User: I have a nanobody and its target, a hydrolase from Pseudorhizobium.

Target: MIYFTSDTHFGDARVLRIDRRPFANMVEHDAALIKTWNDTIGPDDEVWHLGDVMSSRSTEDAELLLSRLNGRKHLVIGNNDPVPVTQAAAWASVQHYAEIRLGDQLLVLCHYAFRTWNQMSKKSVNLHGHSHGRLKPVPRQFDVGVDARQLRPVTLEELTQP

Starting nanobody: QVQLQESGGGLVQPGGSLRLSCAASGSTSNIIVMGWYRQDPGKGRELVALIIGEKYKHYAGSVKGRFTISRDNAKNTVYLEMSSLKPEDTAVYYCNADSFGGYGRLEDFWGQGTQVTVSS

Predicted starting complex, target first:
């Protein structure tokens, strides 16, 4: 199973104030996101994280966090992902942009929402983060950030259901 | 180490109610997440309800509106109030507690389970 998520912001106290995530402190926040990730994603599953992973600037901290998260993990780099986090060996791949296919469906992956994207006229789907659930939706474009998705990873099927 | 002791299971008729309790003892200071899982014979455990701290709660879709999770942190006890019980709620219910230390090891603790049987 392939999952999508974004903007987890592990250890980033700003999300409690700015995004009003419903936790008393960062220990509860991070525990909730780890528990929810692992209850959703199994050890043999695959996940694309579309950026803004954590506040730490330490490769060691990134390796520790990623070791607690189930699944084979791909990173699409966001504006708050420092180089040491992107260098963690636990990432199966790291890029600023990706195109992947699930069956016949082309997915265009970037941290940012595009105004237009590759094969948009051919019904391709744009998945993004960054907007923390505040961007007005357009057809076939989905914010996969945790603020938009009940603080959990999601599948393409879940995003495209009516 | 953490020990979890469940109570409150039993036999109840459809439409009835039960209250499950789970008391945590031992090194409880790092327990942030507590919850209830249930298991039918020959199947894996499924999440029923989850509480983080005192106020963030999550429920499986099959029990939402019928079950309520709560926690008394002073007693290190989590409760599951079950109402409008159905035969499909018949299972062994397990208490779970998760401990955290920064980004480090997550350790799970489980109770022994308590049987809930919903039958006429």
């Amino acid at each position: 199973m392939i999952y999508f998520t974004s903007d987890t912001h592990f250890g980033d106290a700003r999300v409690l104030r700015i995004d009003r995530r419903p936790f008393a402190n960062m220990v509860e926040h991070d525990a909730a996101l780890i528990k929810t990730w692992n209850d959703t994603i199994g050890p043999d599953d695959e996940v694309w994280h579309l950026g803004d992973v954590m506040s730490s600037r330490s490769t060691e901290d990134a390796e520790l966090l990623l070791s607690r998260l189930n699944g084979r993990k791909h990173l699409v780099i966001g504006n708050n992902d420092p180089v040491p986090v992107t260098q963690a060996a636990a990432w199966a791949s790291v890029q600023h942009y990706a195109e992947i296919r699930l069956g016949d469906q082309l997915l265009v992956l970037c941290h940012y929402a595009f105004r237009t994207w590759n094969q948009m006229s051919k019904k391709s789907v744009n998945l993004h983060g960054h907007s923390h659930g505040r961007l007005k939706p357009v057809p076939r474009q989905f914010d996969v950030g945790v603020d938009a998705r009940q603080l959990r990873p999601v599948t393409l099927e879940e995003l495209t259901q009516p | 180490q953490v020990q979890l002791q469940e109570s409150g299971g039993g036999l109840v008729q459809p439409g009835g109610s039960l209250r499950l309790s789970c008391a945590a003892s031992g090194s409880t200071s790092n327990i942030i997440v507590m919850g209830w899982y249930r298991q039918d014979p020959g199947k894996g455990r499924e999440l029923v309800a989850l509480i983080i701290g005192e106020k963030y709660k999550h429920y499986a879709g099959s029990v939402k509106g019928r079950f309520t999770i709560s926690r008394d942190n002073a007693k290190n006890t989590v409760y599951l109030e079950m109402s409008s019980l159905k035969p499909e709620d018949t299972a062994v219910y397990y208490c779970n507690a998760d401990s955290f230390g920064g980004y480090g090891r997550l350790e799970d603790f489980w109770g022994q389970g308590t049987q809930v049987t919903v039958s006429s």

How does the starting design sit?

Reply: The complexes are modeled, so both the structures and the binding outcomes here are predictions, not measurements. Numbering is sequential along each chain, not by an antibody scheme.

The nanobody lies along the target helix running from V27 to D39. Its Y37, N96 and D98 make polar contacts with target K35, while I32, V33, L50, I52 and F100 rest against that helix. To one side, binder Y56 meets target loop residues P22, F23 and L151. To the other, CDR3 reaches target D61, L64 and R68. This design is the first baseline.

User: Binder D98 in CDR3 forms a salt bridge with target K35. Is D98->Q predicted to strengthen or weaken the complex?

Reply: Weaken it, and the mutant has no reliable modeled placement. Glutamine can hydrogen bond but has no charge, so losing the attraction to K35 is the likely cause. D98 stays.

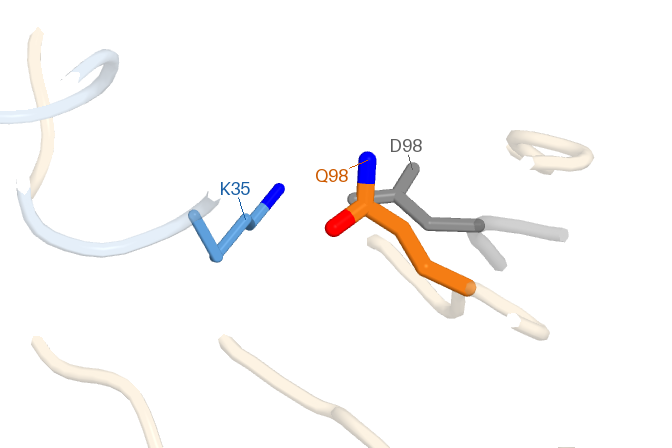
D98->Q beside target K35, with the old side chain gray, the new one orange and target residues blue. The close-ups each come from a single predicted structure, whose polar contacts are dashed; the discussion ignores those that don't recur across predictions.

User: Binder F100 in CDR3 touches target A31. What's the predicted binding outcome of F100->W?

Reply: An improvement. W100 keeps A31 and reaches target V27 and D30, probably because the larger ring covers more of the helix. Binder V33 loses contact with A31, Y103 leaves D61, and R105 comes near the like-charged R68, but the mutant still becomes the baseline.

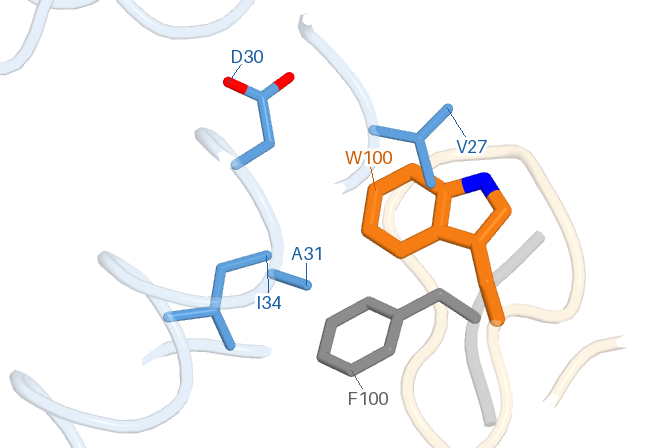
F100->W with target V27, D30, A31 and I34.

User: Binder I52 in CDR2 rests against target E28 and A32. If I52->Y were made, would you expect a stronger or weaker binder?

Reply: Much weaker, in the prediction, with no dependable binding position. A tyrosine ring is probably too bulky this close to the helix. I52 stays.

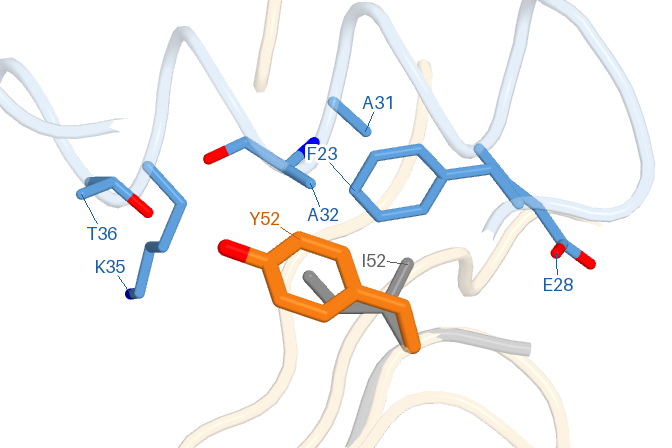
I52->Y, laid onto the earlier design's pose, with target F23, E28, A32 and neighbors.

User: Binder I32 in CDR1 contacts target V27 and E28, and G104 in CDR3 grazes I34 and R68. Does I32->M + G104->D strengthen or weaken the modeled complex?

Reply: Weakens it greatly, leaving its arrangement uncertain. Methionine may fit less snugly, or aspartate may be unwelcome beside nonpolar I34, but the effects can't be separated. Neither mutation is kept.

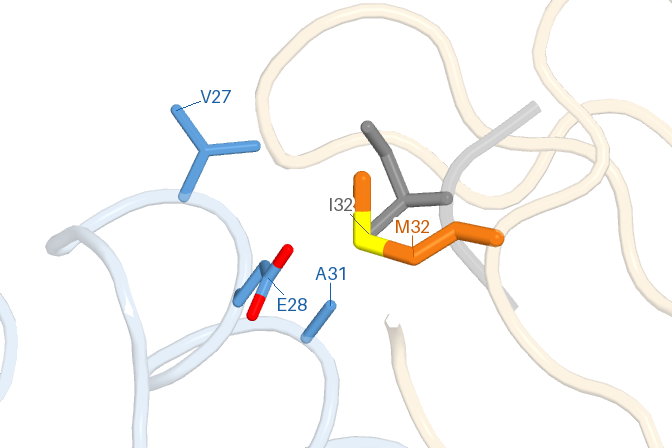
I32->M with target V27, E28 and A31.

User: Starting again from that glycine's light contact with I34 and R68, what's the predicted outcome of G104->L?

Reply: A large improvement. L104 nestles against target D30, I34 and L65, its backbone hydrogen bonds to R68, and binder Y103 regains D61. Leucine seems to fill a largely hydrophobic space between helices that glycine leaves empty. This is the new baseline.

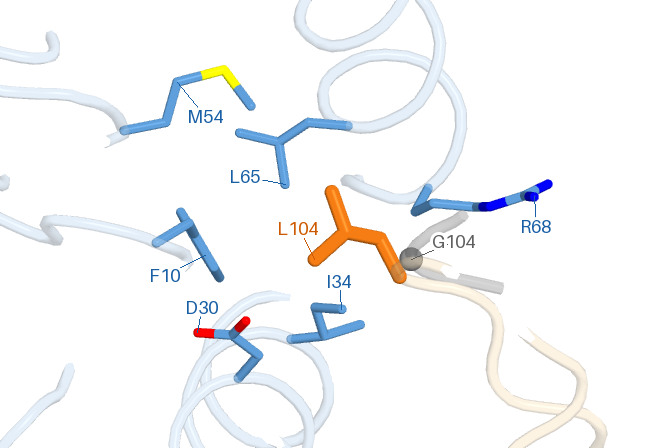
G104->L with target D30, I34, L65, R68 and neighbors.

User: Binder W100 now covers target V27 and A31, and R105 in CDR3 lies against R68. Would W100->G + R105->L give a stronger or weaker predicted binder?

Reply: Far weaker, with no trustworthy placement. Leucine removes a positive charge near R68, but glycine gives up the whole tryptophan ring. That lost surface is a plausible cause, though the pair doesn't isolate it. The baseline stands.

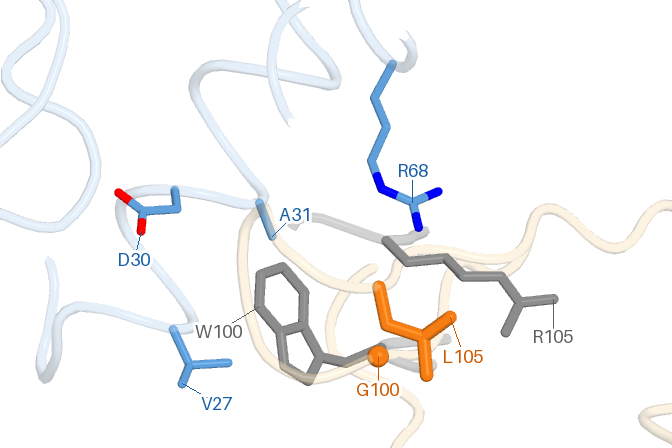
W100->G + R105->L with target V27, D30, A31 and R68.

User: Binder Y103 in CDR3 touches target D61. Is Y103->A expected to strengthen or weaken the complex?

Reply: Neither. The A103 backbone takes over the hydrogen bond to R68 from L104, which also loses D30. Binder Y56 gains a hydrogen bond to the target Q150 backbone, and D108 a salt bridge with K35. The ring appears dispensable, perhaps because contacts rearrange. The baseline keeps Y103.

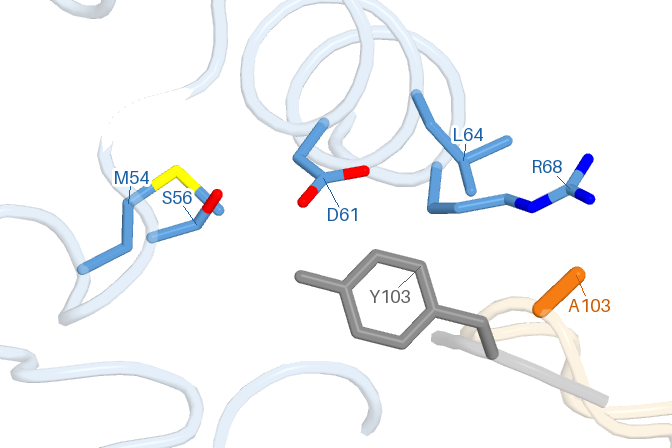
Y103->A with target D61, L64, R68 and neighbors.

User: Binder V33 in CDR1 sits against target K35, and Y103 against D61. What's the computed binding outcome of V33->W + Y103->N?

Reply: A large reduction. W33 touches A31 and K35, and N103 touches L64, but binder D98 loses its salt bridge and I52 shifts from E28 to F23. Since position 103 tolerates alanine, I suspect tryptophan crowds K35, though asparagine could contribute. Both are dropped.

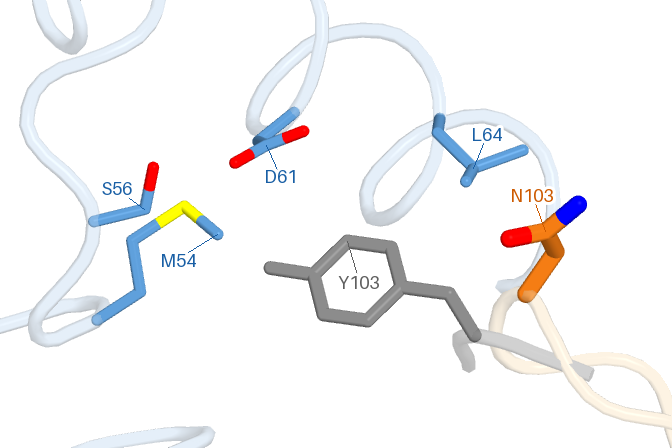
Y103->N with target M54, S56, D61 and L64.

User: In CDR2, I52 contacts target E28 and A32, while K55 has no lasting contact. With I52->V + K55->R, would you predict a stronger or weaker binder?

Reply: Stronger. V52 keeps both contacts and adds target F23. R55 leans on F23 and hydrogen bonds to its backbone, and binder V33 regains A31. The smaller valine may let the loop settle closer, consistent with tyrosine's poor showing, but this mutant alone can't divide the credit. Both mutations enter the baseline.

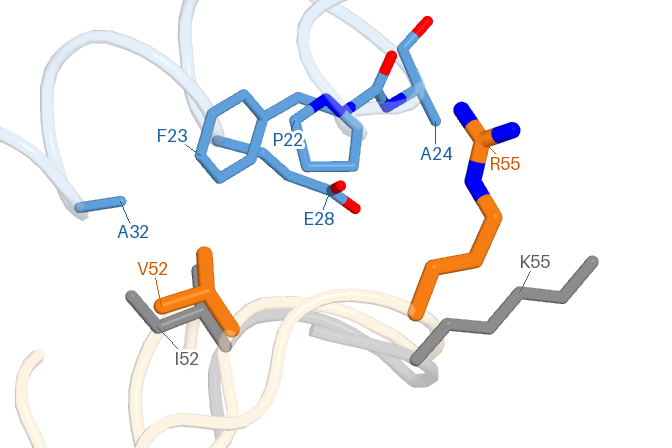
I52->V + K55->R with target F23, E28, A32 and neighbors.

User: Binder R55 now holds target F23, and Y56 contacts P22, F23 and L151. Does R55->S + Y56->L strengthen or weaken the predicted complex?

Reply: Weakens it sharply. S55 makes no persistent contact, L56 retains only F23, and V52 loses F23. The shorter side chains probably cover too little of the target's loops. Neither is kept.

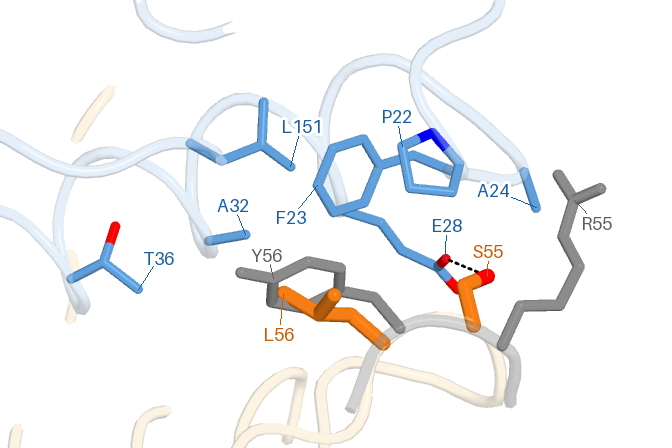
R55->S + Y56->L with target P22, F23, L151 and neighbors.

User: What's the predicted outcome of R55->K alone, changing the arginine that bonds to the F23 backbone?

Reply: No meaningful shift, although K55 has no stable contact with the target. This mutant retains V52, which suggests valine supplies most of the earlier gain and arginine's hydrogen bond adds little. R55 remains in the baseline.

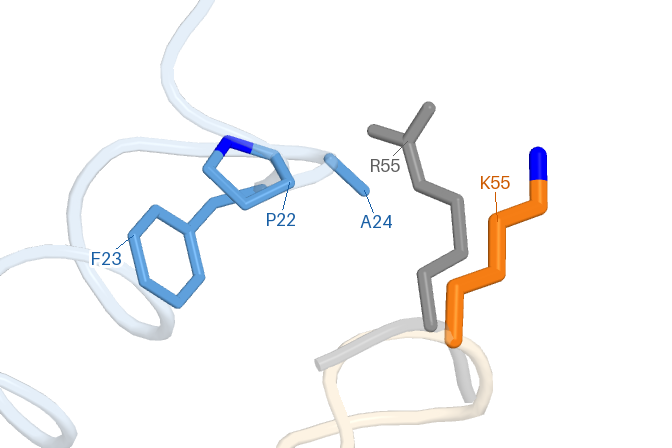
R55->K with target P22, F23 and A24.

User: Binder D98 still pairs with target K35. If D98->R were made, would the modeled binder be stronger or weaker?

Reply: Much weaker, with no convincing bound arrangement. Arginine replaces attraction to K35 with likely repulsion and extra bulk. Together with the glutamine result, this argues for a negative charge here. D98 stays.

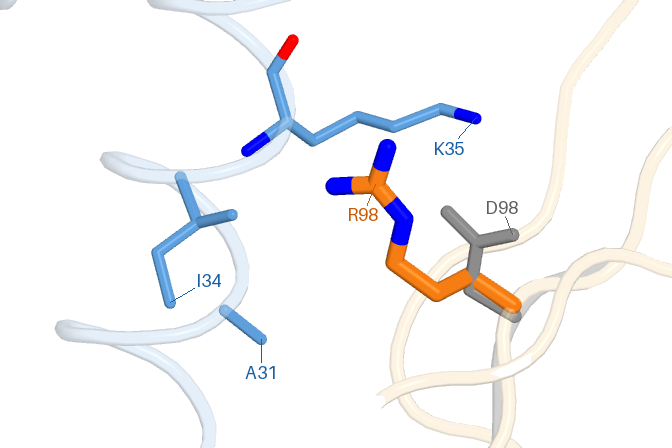
D98->R, laid onto the earlier design's pose, with target A31, I34 and K35.

User: Binder R105 lies against target R68, positive beside positive. Is R105->D predicted to strengthen or weaken the complex?

Reply: It does neither. D105 only brushes R68 and forms no salt bridge. Binder L104 trades D30 and I34 for L64, and Y37 loses its hydrogen bond to K35. Either the repulsion is mild or those losses offset the relief. The baseline is unchanged.

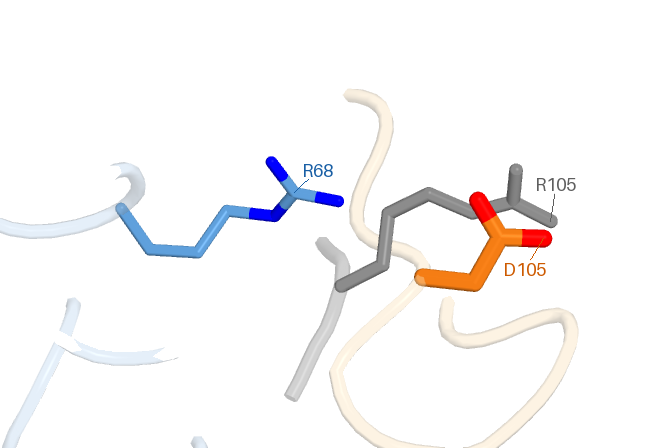
R105->D with target R68.

User: Binder L50 in CDR2 only skims target K35 and D39. What's the expected binding outcome of L50->Y?

Reply: A reduction. Y50 presses against K35 and hydrogen bonds to T36, but binder V33 loses A31 and R55 loses its bond to the F23 backbone. The ring may nudge the nanobody out of its fit, outweighing the added contacts. L50 stays.

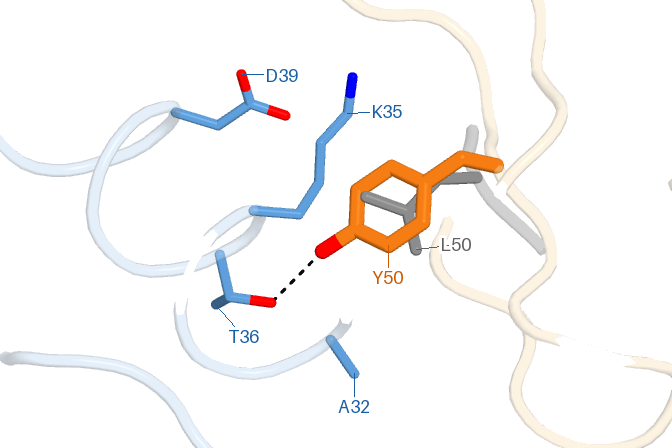
L50->Y with target A32, K35, T36 and D39.

User: Binder V33 touches target A31, and R105 touches R68. Would you predict V33->F + R105->K to be stronger or weaker?

Reply: Far weaker. F33 contacts A31 and K35, K105 stays against R68, and L104 loses D30. Those contacts hardly explain so large a drop. Since position 105 tolerates even charge reversal, bulk at 33 is the likelier cause, echoing the tryptophan mutant, though neither isolates it. Both mutations are dropped.

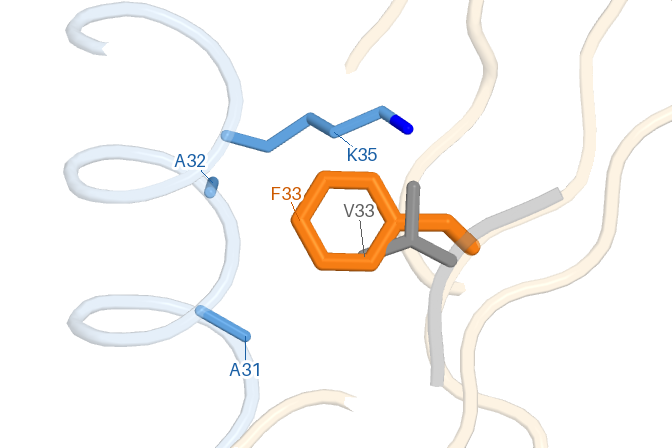
V33->F with target A31, A32 and K35.

User: Back in CDR2, R55 engages target F23, and Y56 spans P22, F23 and L151. Does R55->D + Y56->L strengthen or weaken the computed complex?

Reply: Weakens it greatly. D55 has no lasting contact, L56 keeps only F23, and V52 loses F23, just as with serine at 55. The shared loss of tyrosine is the leading suspect, but both mutants also remove the positive charge at 55. The baseline holds.

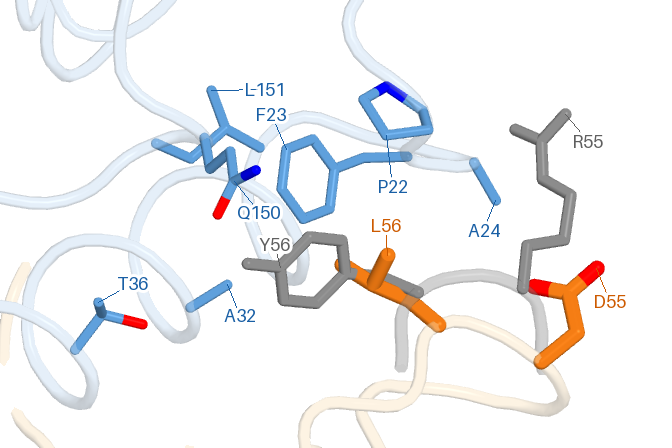
R55->D + Y56->L with target P22, F23, L151 and neighbors.

User: Which design comes out best, and what does this target want?

Reply: The best carries I52->V + K55->R + F100->W + G104->L. It is predicted to bind far better than the start, with a confidently modeled interface.

Final nanobody: QVQLQESGGGLVQPGGSLRLSCAASGSTSNIIVMGWYRQDPGKGRELVALIVGERYKHYAGSVKGRFTISRDNAKNTVYLEMSSLKPEDTAVYYCNADSWGGYLRLEDFWGQGTQVTVSS

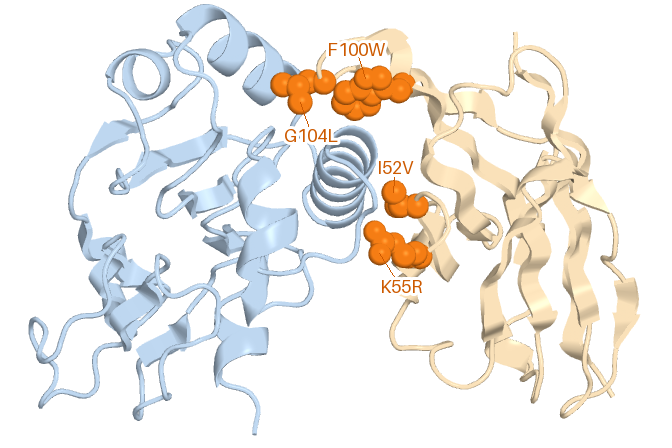
The final complex, with the target pale blue, the binder pale orange and side chains that differ from the start as orange spheres.

The predictions favor an acidic residue at binder position 98 to pair with target K35, alongside hydrogen bonds from Y37 and N96. They favor nonpolar side chains sized to the space: leucine at 104 against target I34 and L65, tryptophan at 100 over V27 and A31, and compact valine at 52 against F23 and A32. Tyrosine at 56, spanning target P22, F23 and L151, and valine at 33 also look worth keeping, though that evidence comes from paired mutations.

Other binder positions seem more forgiving: 55 accepts lysine or arginine, 103 accepts alanine, and 105 accepts either charge. Avoid neutralizing or reversing the charge at 98, stripping the ring from 100 or 56, and placing bulky aromatics at 50, 52 or probably 33, where they appear to crowd the target helix.